# Reading a nanobody interface with HPr, swap by swap

The target is the phosphocarrier protein HPr from Anaerococcus: MYEQKVTLTNEIGLHARPASIFIRAAVKFPCDITVEKNGRSYNAKSIMSVLSMSASNGDELIIRASGDSEEEAVKSLVEVIENKINNQ

The starting nanobody, numbered sequentially along its chain, is: EVKLVESGGGLVQPGGSLRLSCAASGFTTNNIAYGWYRQTPGKQRDLVADILNEDVAKYGDSVKGRFTISRDNTKNTVYLQMNSLKPEDTAVYYCAAIDTRGSPIIYWGQGTQVTVSS

In silico complex, binder last:
Amino acid sequence: MYEQKVTLTNEIGLHARPASIFIRAAVKFPCDITVEKNGRSYNAKSIMSVLSMSASNGDELIIRASGDSEEEAVKSLVEVIENKINNQ
Amino acid sequence: EVKLVESGGGLVQPGGSLRLSCAASGFTTNNIAYGWYRQTPGKQRDLVADILNEDVAKYGDSVKGRFTISRDNTKNTVYLQMNSLKPEDTAVYYCAAIDTRGSPIIYWGQGTQVTVSS
Repeated sequence: MYEQKVTLTNEIGLHARPASIFIRAAVKFPCDITVEKNGRSYNAKSIMSVLSMSASNGDELIIRASGDSEEEAVKSLVEVIENKINNQ
Repeated sequence: EVKLVESGGGLVQPGGSLRLSCAASGFTTNNIAYGWYRQTPGKQRDLVADILNEDVAKYGDSVKGRFTISRDNTKNTVYLQMNSLKPEDTAVYYCAAIDTRGSPIIYWGQGTQVTVSS
């Protein structure tokens, strides 16, 4: 298992296009991936789960992965949050 | 008002197939994600499958390889093709929908019973 904290800094958080970008990155990896917000865990590969999380600007998330490529998966998703959705 | 109507449930023998449909109305946009959940008495609703607008789908472990979620955006309808049904699949199946660009409110249908029994 590998995990890393990241804070959402884009205006709309994990909704709309940012959510789609995040999910598409997550599904590329074979490992189990979760996102934690406020003590609750959400499946990073489930669009209904991610959207129901209601993650907004300023929320601190913990990205966790377990299985093959777990470290690469977490680092890739942290990069998405920090660098791929930050203009939205 | 948003409304979800499930259909296609019923009684089927083990090994059989059913196709569930869920018609969505009242959304002002086509930016909708859909899911199918199921519930047995006394238990929480479990995710069966969900689907993003772009053909990205997630399945529960117990249904992978047997169930297929799909959607028809021209009809605002989501489907669940259920093959190789087992008695363990017996449950009330609920359609769920969420606006991917709007409020994170999940809308639920009233449910349709699926019974897998000899």

Every structure and outcome here is a computed prediction, and none has been measured.

## CDR3 and CDR2 against the target's helices

Round 1 makes two swaps in the binder's CDR3 loop, I98L and P104G. Ile98 rests against target Met48 and Leu51, and Pro104 against target Ser54. The pair yields a binder predicted to grip HPr more firmly than the start, and it becomes the parent sequence, the basis for further swaps. Leu98 also reaches target Ser52. Gly104 makes little contact, but the backbone of neighboring Ser103 gains a hydrogen bond to target Ser54. Replacing rigid proline with flexible glycine may let the loop settle, though neither swap is tested alone.

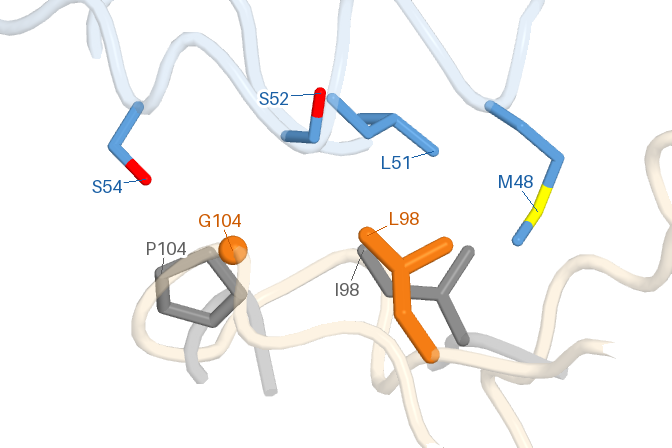
I98L and P104G beside target Met48, Leu51, Ser52 and Ser54, with old side chains gray, new ones orange and target residues blue. Here and below, any dashes link polar atoms that lie close in one sampled model; some don't hold up in repeat predictions, and the text doesn't count them.

Round 2 combines K58F in CDR2 with L98A. Lys58 lies along target Lys45 and Ser46, while Leu98 meets target Met48, Leu51 and Ser52. Carrying both swaps, the binder forms a stronger predicted interaction than the parent sequence and replaces it. Phe58 extends to target Asn43, Ala98 keeps only glancing contacts, and binder Thr100 moves its backbone hydrogen bond from target Ala16 to Arg17. Removing a positive charge beside target Lys45 could help, as could the ring's broader surface.

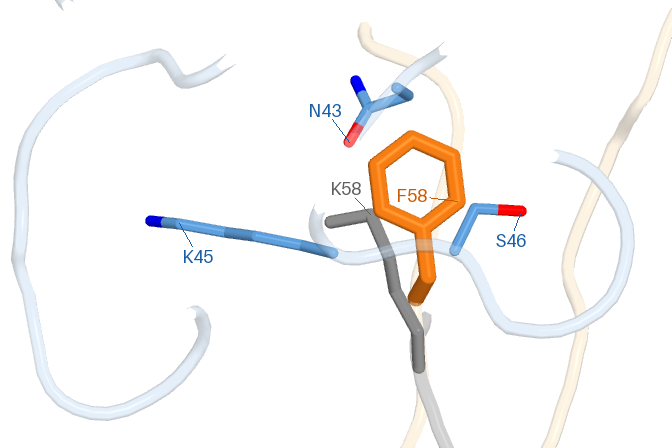
K58F beside target Asn43, Lys45 and Ser46.

Round 3 tries V56W and A98L. Val56 touches target Val27, and Ala98 grazes target Met48 and Leu51. Compared with the parent sequence, the pair is predicted to reduce affinity greatly and is dropped. Trp56 spans target Ile23, Arg24 and Val27, and Leu98 makes fuller contact, but binder Ala33 loses target Ile47. The added bulk may keep the binder from seating closely.

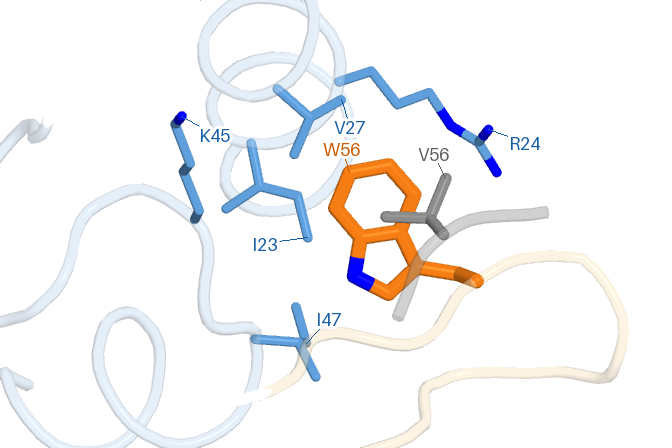
V56W among target Ile23, Arg24, Val27, Lys45 and Ile47.

Round 4 introduces A97S and G102L, where the old residues only brush target Met48 and Ala16, respectively. The resulting binder is expected to grip about as firmly as the parent sequence, which stays. Ser97 remains marginal, and Leu102 skims target His15 and Leu51. Binder Asp55 gains a salt bridge to target Arg24 while binder Thr100 loses its backbone hydrogen bond, so gains and losses may cancel.

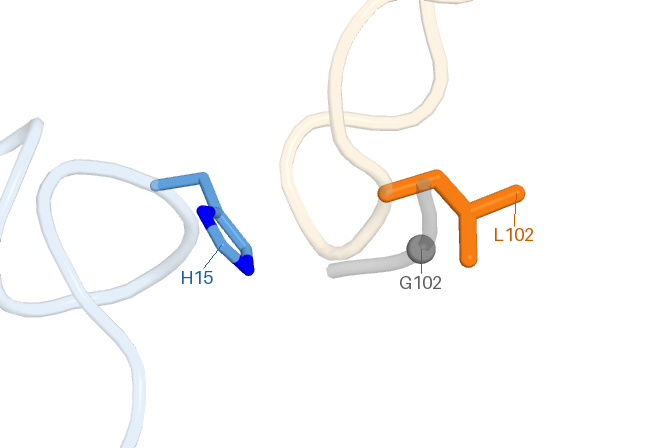
G102L near target His15, with the old binder overlaid on the new pose.

## Around the target's Asn43 to Met48 stretch

Round 5 pairs D50N with I106V. Asp50 sits against target Ser46, Ile47 and Met48, hydrogen bonding to Ser46 and the Met48 backbone. Ile106 contacts target Met48 and Ser52. With these swaps, the modelled interaction is weaker than that of the parent sequence, and neither is kept. Val106 retains the same partners, but Asn50 trades both hydrogen bonds for one to the target's Lys45 backbone. Aspartate offers two acceptor oxygens, and turning one into a donor probably spoils that arrangement.

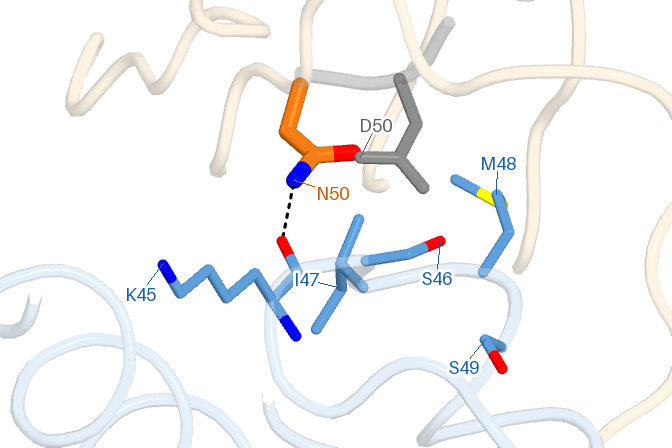
D50N beside target Lys45, Ser46, Ile47, Met48 and Ser49.

Round 6 makes A33I in CDR1 and I51Y in CDR2. Ala33 nestles against target Ile47, which binder Ile51 hardly reaches. The swaps are predicted to reduce affinity sharply relative to the parent sequence and are discarded. No reliable bound arrangement emerges, so the new contacts are unknown. Crowding near target Ile47 is plausible, but either swap could be responsible.

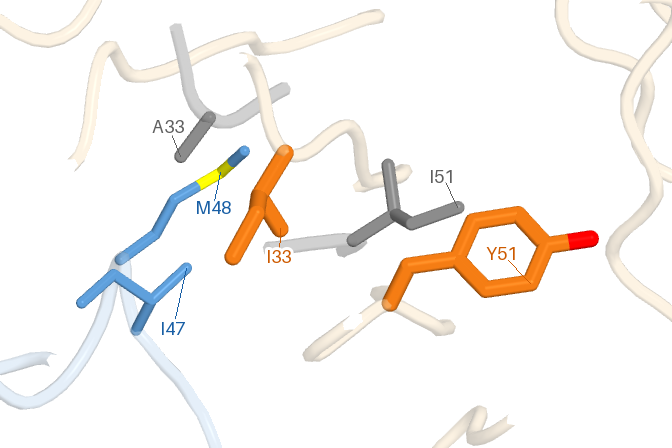
A33I and I51Y near target Ile47 and Met48.

Round 7 tests N53S and F58N. Asn53 grazes target Arg24, and Phe58 covers target Asn43, Lys45 and Ser46. This yields a binder predicted to hold HPr about as firmly as the parent sequence, which is retained. Ser53 stays peripheral, while Asn58 hydrogen bonds to target Asn43 and keeps the other contacts. A polar bond may therefore substitute for the ring's packing.

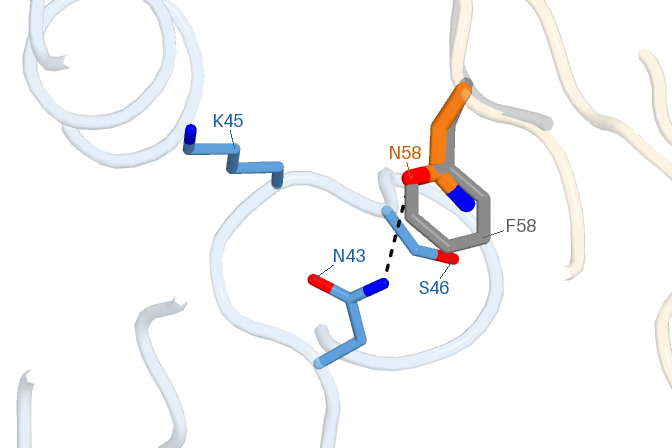
F58N beside target Asn43, Lys45 and Ser46.

Round 8 combines F58S with A98L, replacing that same ring and the alanine near target Met48 and Leu51. Carrying these, the binder forms a weaker computed interaction than the parent sequence and is set aside. Ser58 loses target Asn43 and scarcely reaches Lys45 and Ser46, while Leu98 meets target Met48, Leu51 and Ser52. Serine may be too short here, although leucine could share the blame.

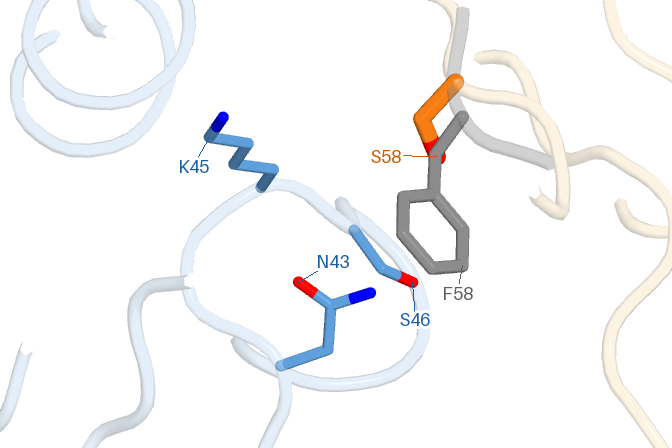
F58S beside target Asn43, Lys45 and Ser46.

Round 9 pairs A98L with T29S. Ala98 lightly touches target Met48 and Leu51, and Thr29 has no consistent target contact. Against the parent sequence, the pair is predicted to reduce affinity and is not kept. Leu98 presses more fully on both target residues, while Ser29 remains uninvolved. This is the clearest suggestion that leucine fits position 98 less well than alanine, despite touching more.

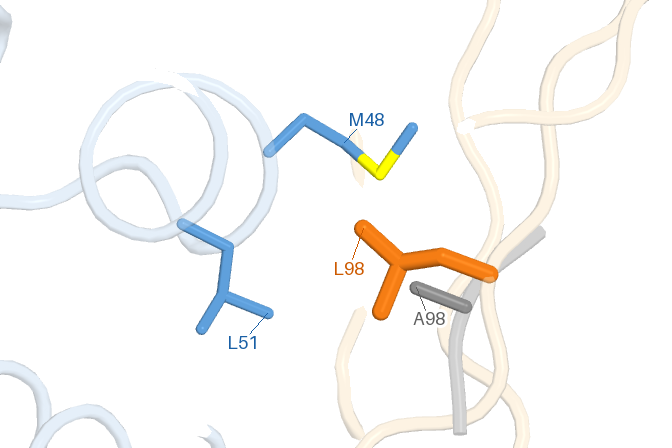
A98L beside target Met48 and Leu51.

Round 10 makes G35L and F58W. Gly35 just reaches target Met48, and Phe58 lies over target Asn43, Lys45 and Ser46. The resulting binder is modelled to grip about as firmly as the parent sequence, which stands. Trp58 keeps those partners and Leu35 meets target Met48, but the binder shifts, and its Asp50 and Ile106 no longer pack against that methionine. The interface seems to exchange contacts without net benefit.

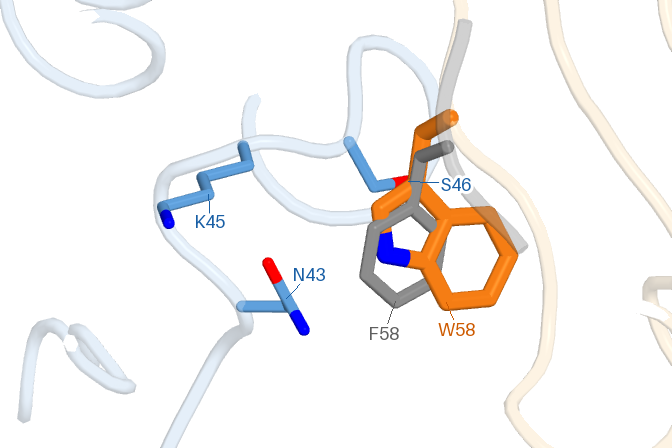
F58W beside target Asn43, Lys45 and Ser46.

Round 11 introduces A96F and R101F, at residues that skim target Met48 and Ala16, respectively. With both rings, the binder's predicted interaction is weaker than that of the parent sequence, so they are dropped. Phe96 contacts target Met48, and Phe101 contacts target Arg17. These added contacts do not explain the decline.

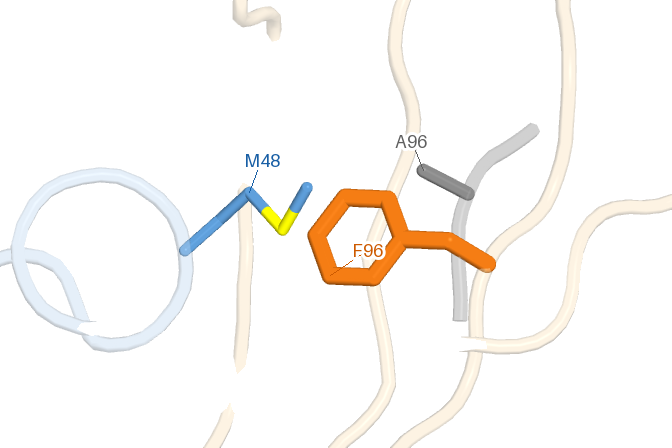
A96F beside target Met48.

## CDR2 and the target's Ser20 to Val27 helix

Round 12 tries V56F and A98I. Val56 touches target Val27, and Ala98 brushes target Met48 and Leu51. Compared with the parent sequence, the pair is predicted to enhance affinity, and both swaps are carried forward. Phe56 spreads across target Ile23, Arg24 and Val27, while Ile98 meets target Met48, Leu51 and Ser52. Binder Thr100 returns its backbone hydrogen bond to target Ala16, and binder Gly102 gains one to target His15. Tryptophan and leucine reach much the same surfaces in round 3, so shape probably matters more than added hydrophobic bulk.

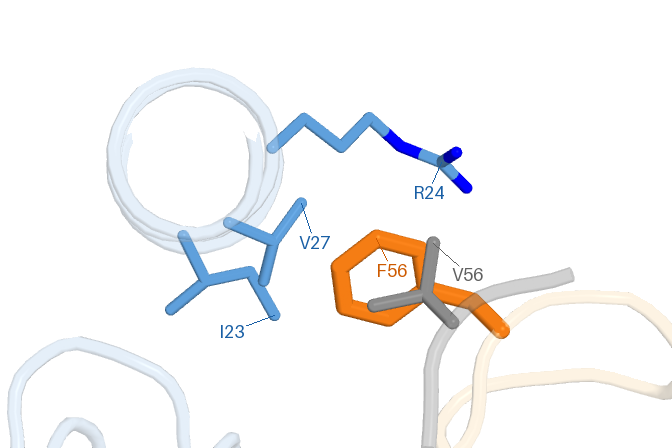
V56F beside target Ile23, Arg24 and Val27.

Round 13 combines Y34K with F56V. Tyr34 grazes target Met48, and Phe56 covers target Ile23, Arg24 and Val27. The swaps yield a binder expected to grip far less firmly than the parent sequence, and they are rejected. Val56 only skims target Arg24 and Val27, Lys34 stays marginal, and binder Gly102 loses its hydrogen bond. This supports a role for Phe56, though lysine at 34 might also disturb the nanobody's own packing.

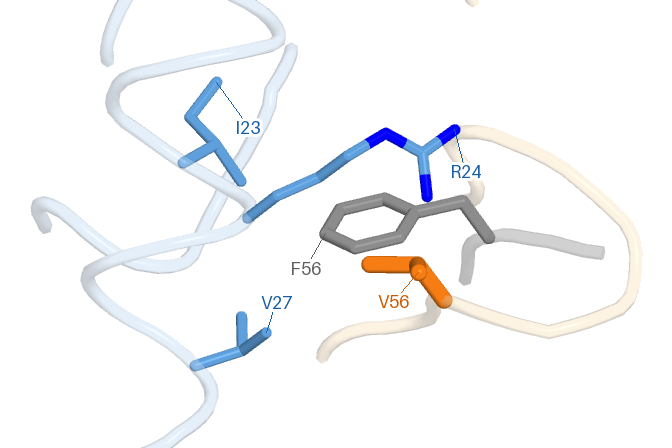
F56V beside target Ile23, Arg24 and Val27.

Round 14 makes D50V and L52T. Asp50 now hydrogen bonds to target Ser46 and the backbone of Ile47 and Met48, while binder Leu52 leans on target Ser20 and Ile47. Carrying these swaps, the binder forms a far weaker predicted interaction than the parent sequence and is discarded. It cannot be placed on HPr with confidence. Valine's side chain cannot hydrogen bond, a likely cause, and threonine also offers less hydrophobic surface than leucine.

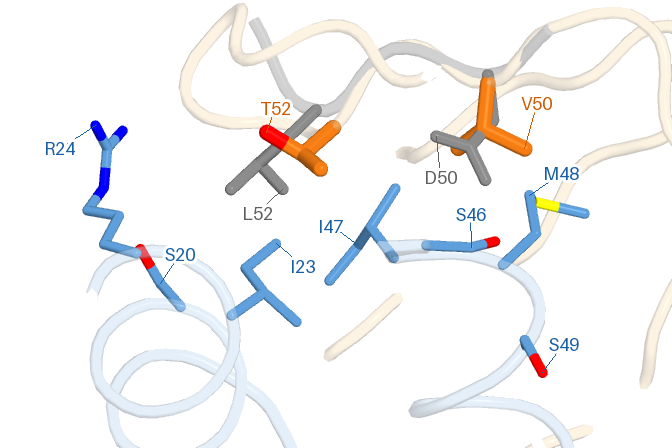
D50V and L52T overlaid on the earlier design's pose, near target Ser20, Ile23, Arg24 and Ser46 through Ser49.

## The binder residues surrounding target Met48

Round 15 tests G104Y and I106L. Gly104 lightly touches target His15, Leu51, Ser52 and Ser54, and Ile106 contacts target Met48 and Ser52. Relative to the parent sequence, the pair is predicted to reduce affinity greatly and is dropped. Tyr104 reaches target His15 and Ala16, but Leu106 loses target Ser52. Farther away, binder Leu52 parts from target Ser20 and Ile47, and binder Phe56 from target Ile23. A bulkier CDR3 may tilt CDR2 away from HPr.

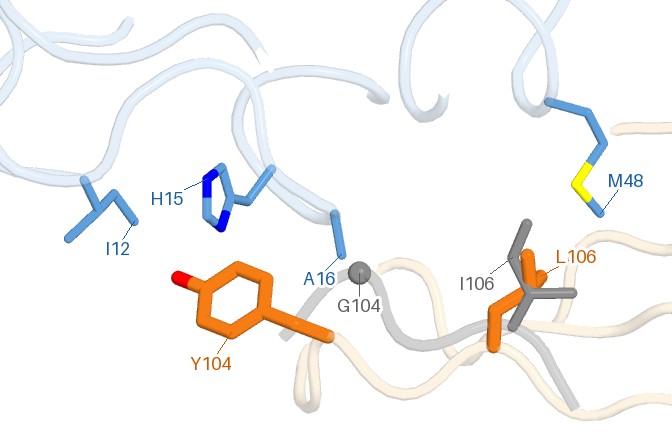
G104Y and I106L near target Ile12, His15, Ala16 and Met48, with the old binder overlaid on the new pose.

Round 16 pairs Y34F with I106W. Tyr34 brushes target Met48, and Ile106 rests on target Met48 and Ser52. This yields a binder computed to grip much less firmly than the parent sequence, which stays. Both new residues keep those partners, but binder Tyr37 loses target Met48, and binder Gly102 and Ser103 lose their backbone hydrogen bonds. The large indole may displace CDR3, though an effect of Y34F cannot be excluded.

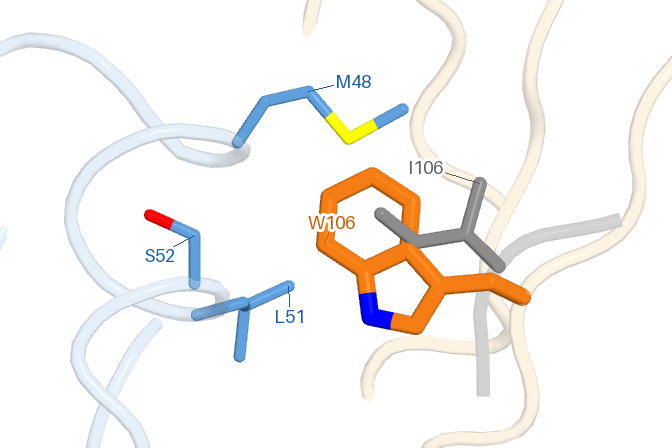
I106W beside target Met48, Leu51 and Ser52, with the old binder overlaid on the new pose.

Round 17 combines D50L with I98L. Asp50 hydrogen bonds along target Ser46 to Met48, and Ile98 contacts target Met48, Leu51 and Ser52. With both leucines, the predicted interaction is far weaker than that of the parent sequence, and neither is kept. No trustworthy pose results. Leucine resembles aspartate in outline but lacks its acceptor oxygens, so lost hydrogen bonding is a likely reason, with I98L possibly adding to the cost.

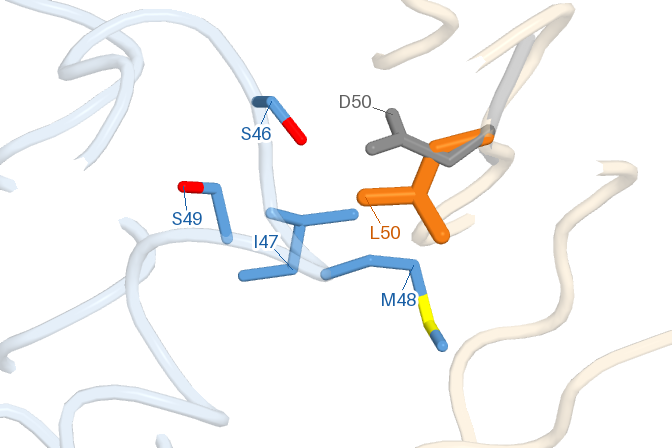
D50L overlaid on the earlier design's pose, beside target Ser46, Ile47, Met48 and Ser49.

## The whole interface

The best design of the series comes from round 12: EVKLVESGGGLVQPGGSLRLSCAASGFTTNNIAYGWYRQTPGKQRDLVADILNEDFAFYGDSVKGRFTISRDNTKNTVYLQMNSLKPEDTAVYYCAAIDTRGSGIIYWGQGTQVTVSS

It differs from the start by V56F, K58F and P104G, with position 98 back at isoleucine. Its predicted binding is far stronger than that of the start, and its interface is modelled with confidence.

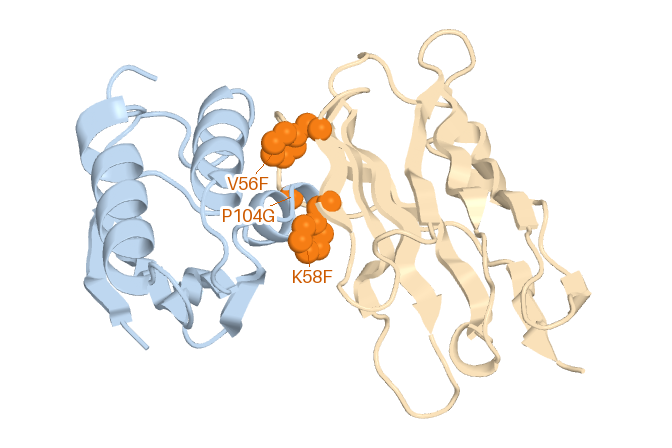
The final complex, with the target pale blue, the binder pale orange and side chains that differ from the start as orange spheres.

The predictions favor a polar anchor surrounded by closely fitted hydrophobic side chains. The anchor is binder Asp50, bonded to target Ser46 and the backbone of Ile47 and Met48. Every variant replacing it fares worse, although each carries a second swap. Nearby, the binder's small Ala33 and its Leu52 meet target Ile47, and its framework Tyr37 meets target Met48.

In CDR2, the favored design lays Phe56 across target Ile23, Arg24 and Val27. Binder position 58 seems more tolerant, accepting phenylalanine, tryptophan or asparagine, all of which reach target Asn43. In CDR3, the predictions favor isoleucine at 98 and 106 against target Met48 and Ser52, and glycine at 104, in a loop whose backbone bonds to target His15, Ala16 and Ser54.

They argue against nonpolar residues at binder position 50 and leucine at 98 and, more tentatively, against tryptophan at 56 or 106, serine at 58, and extra bulk at 33 or 104. A larger side chain often gains contacts of its own on this target, so judge it by whether the rest of the interface stays in place.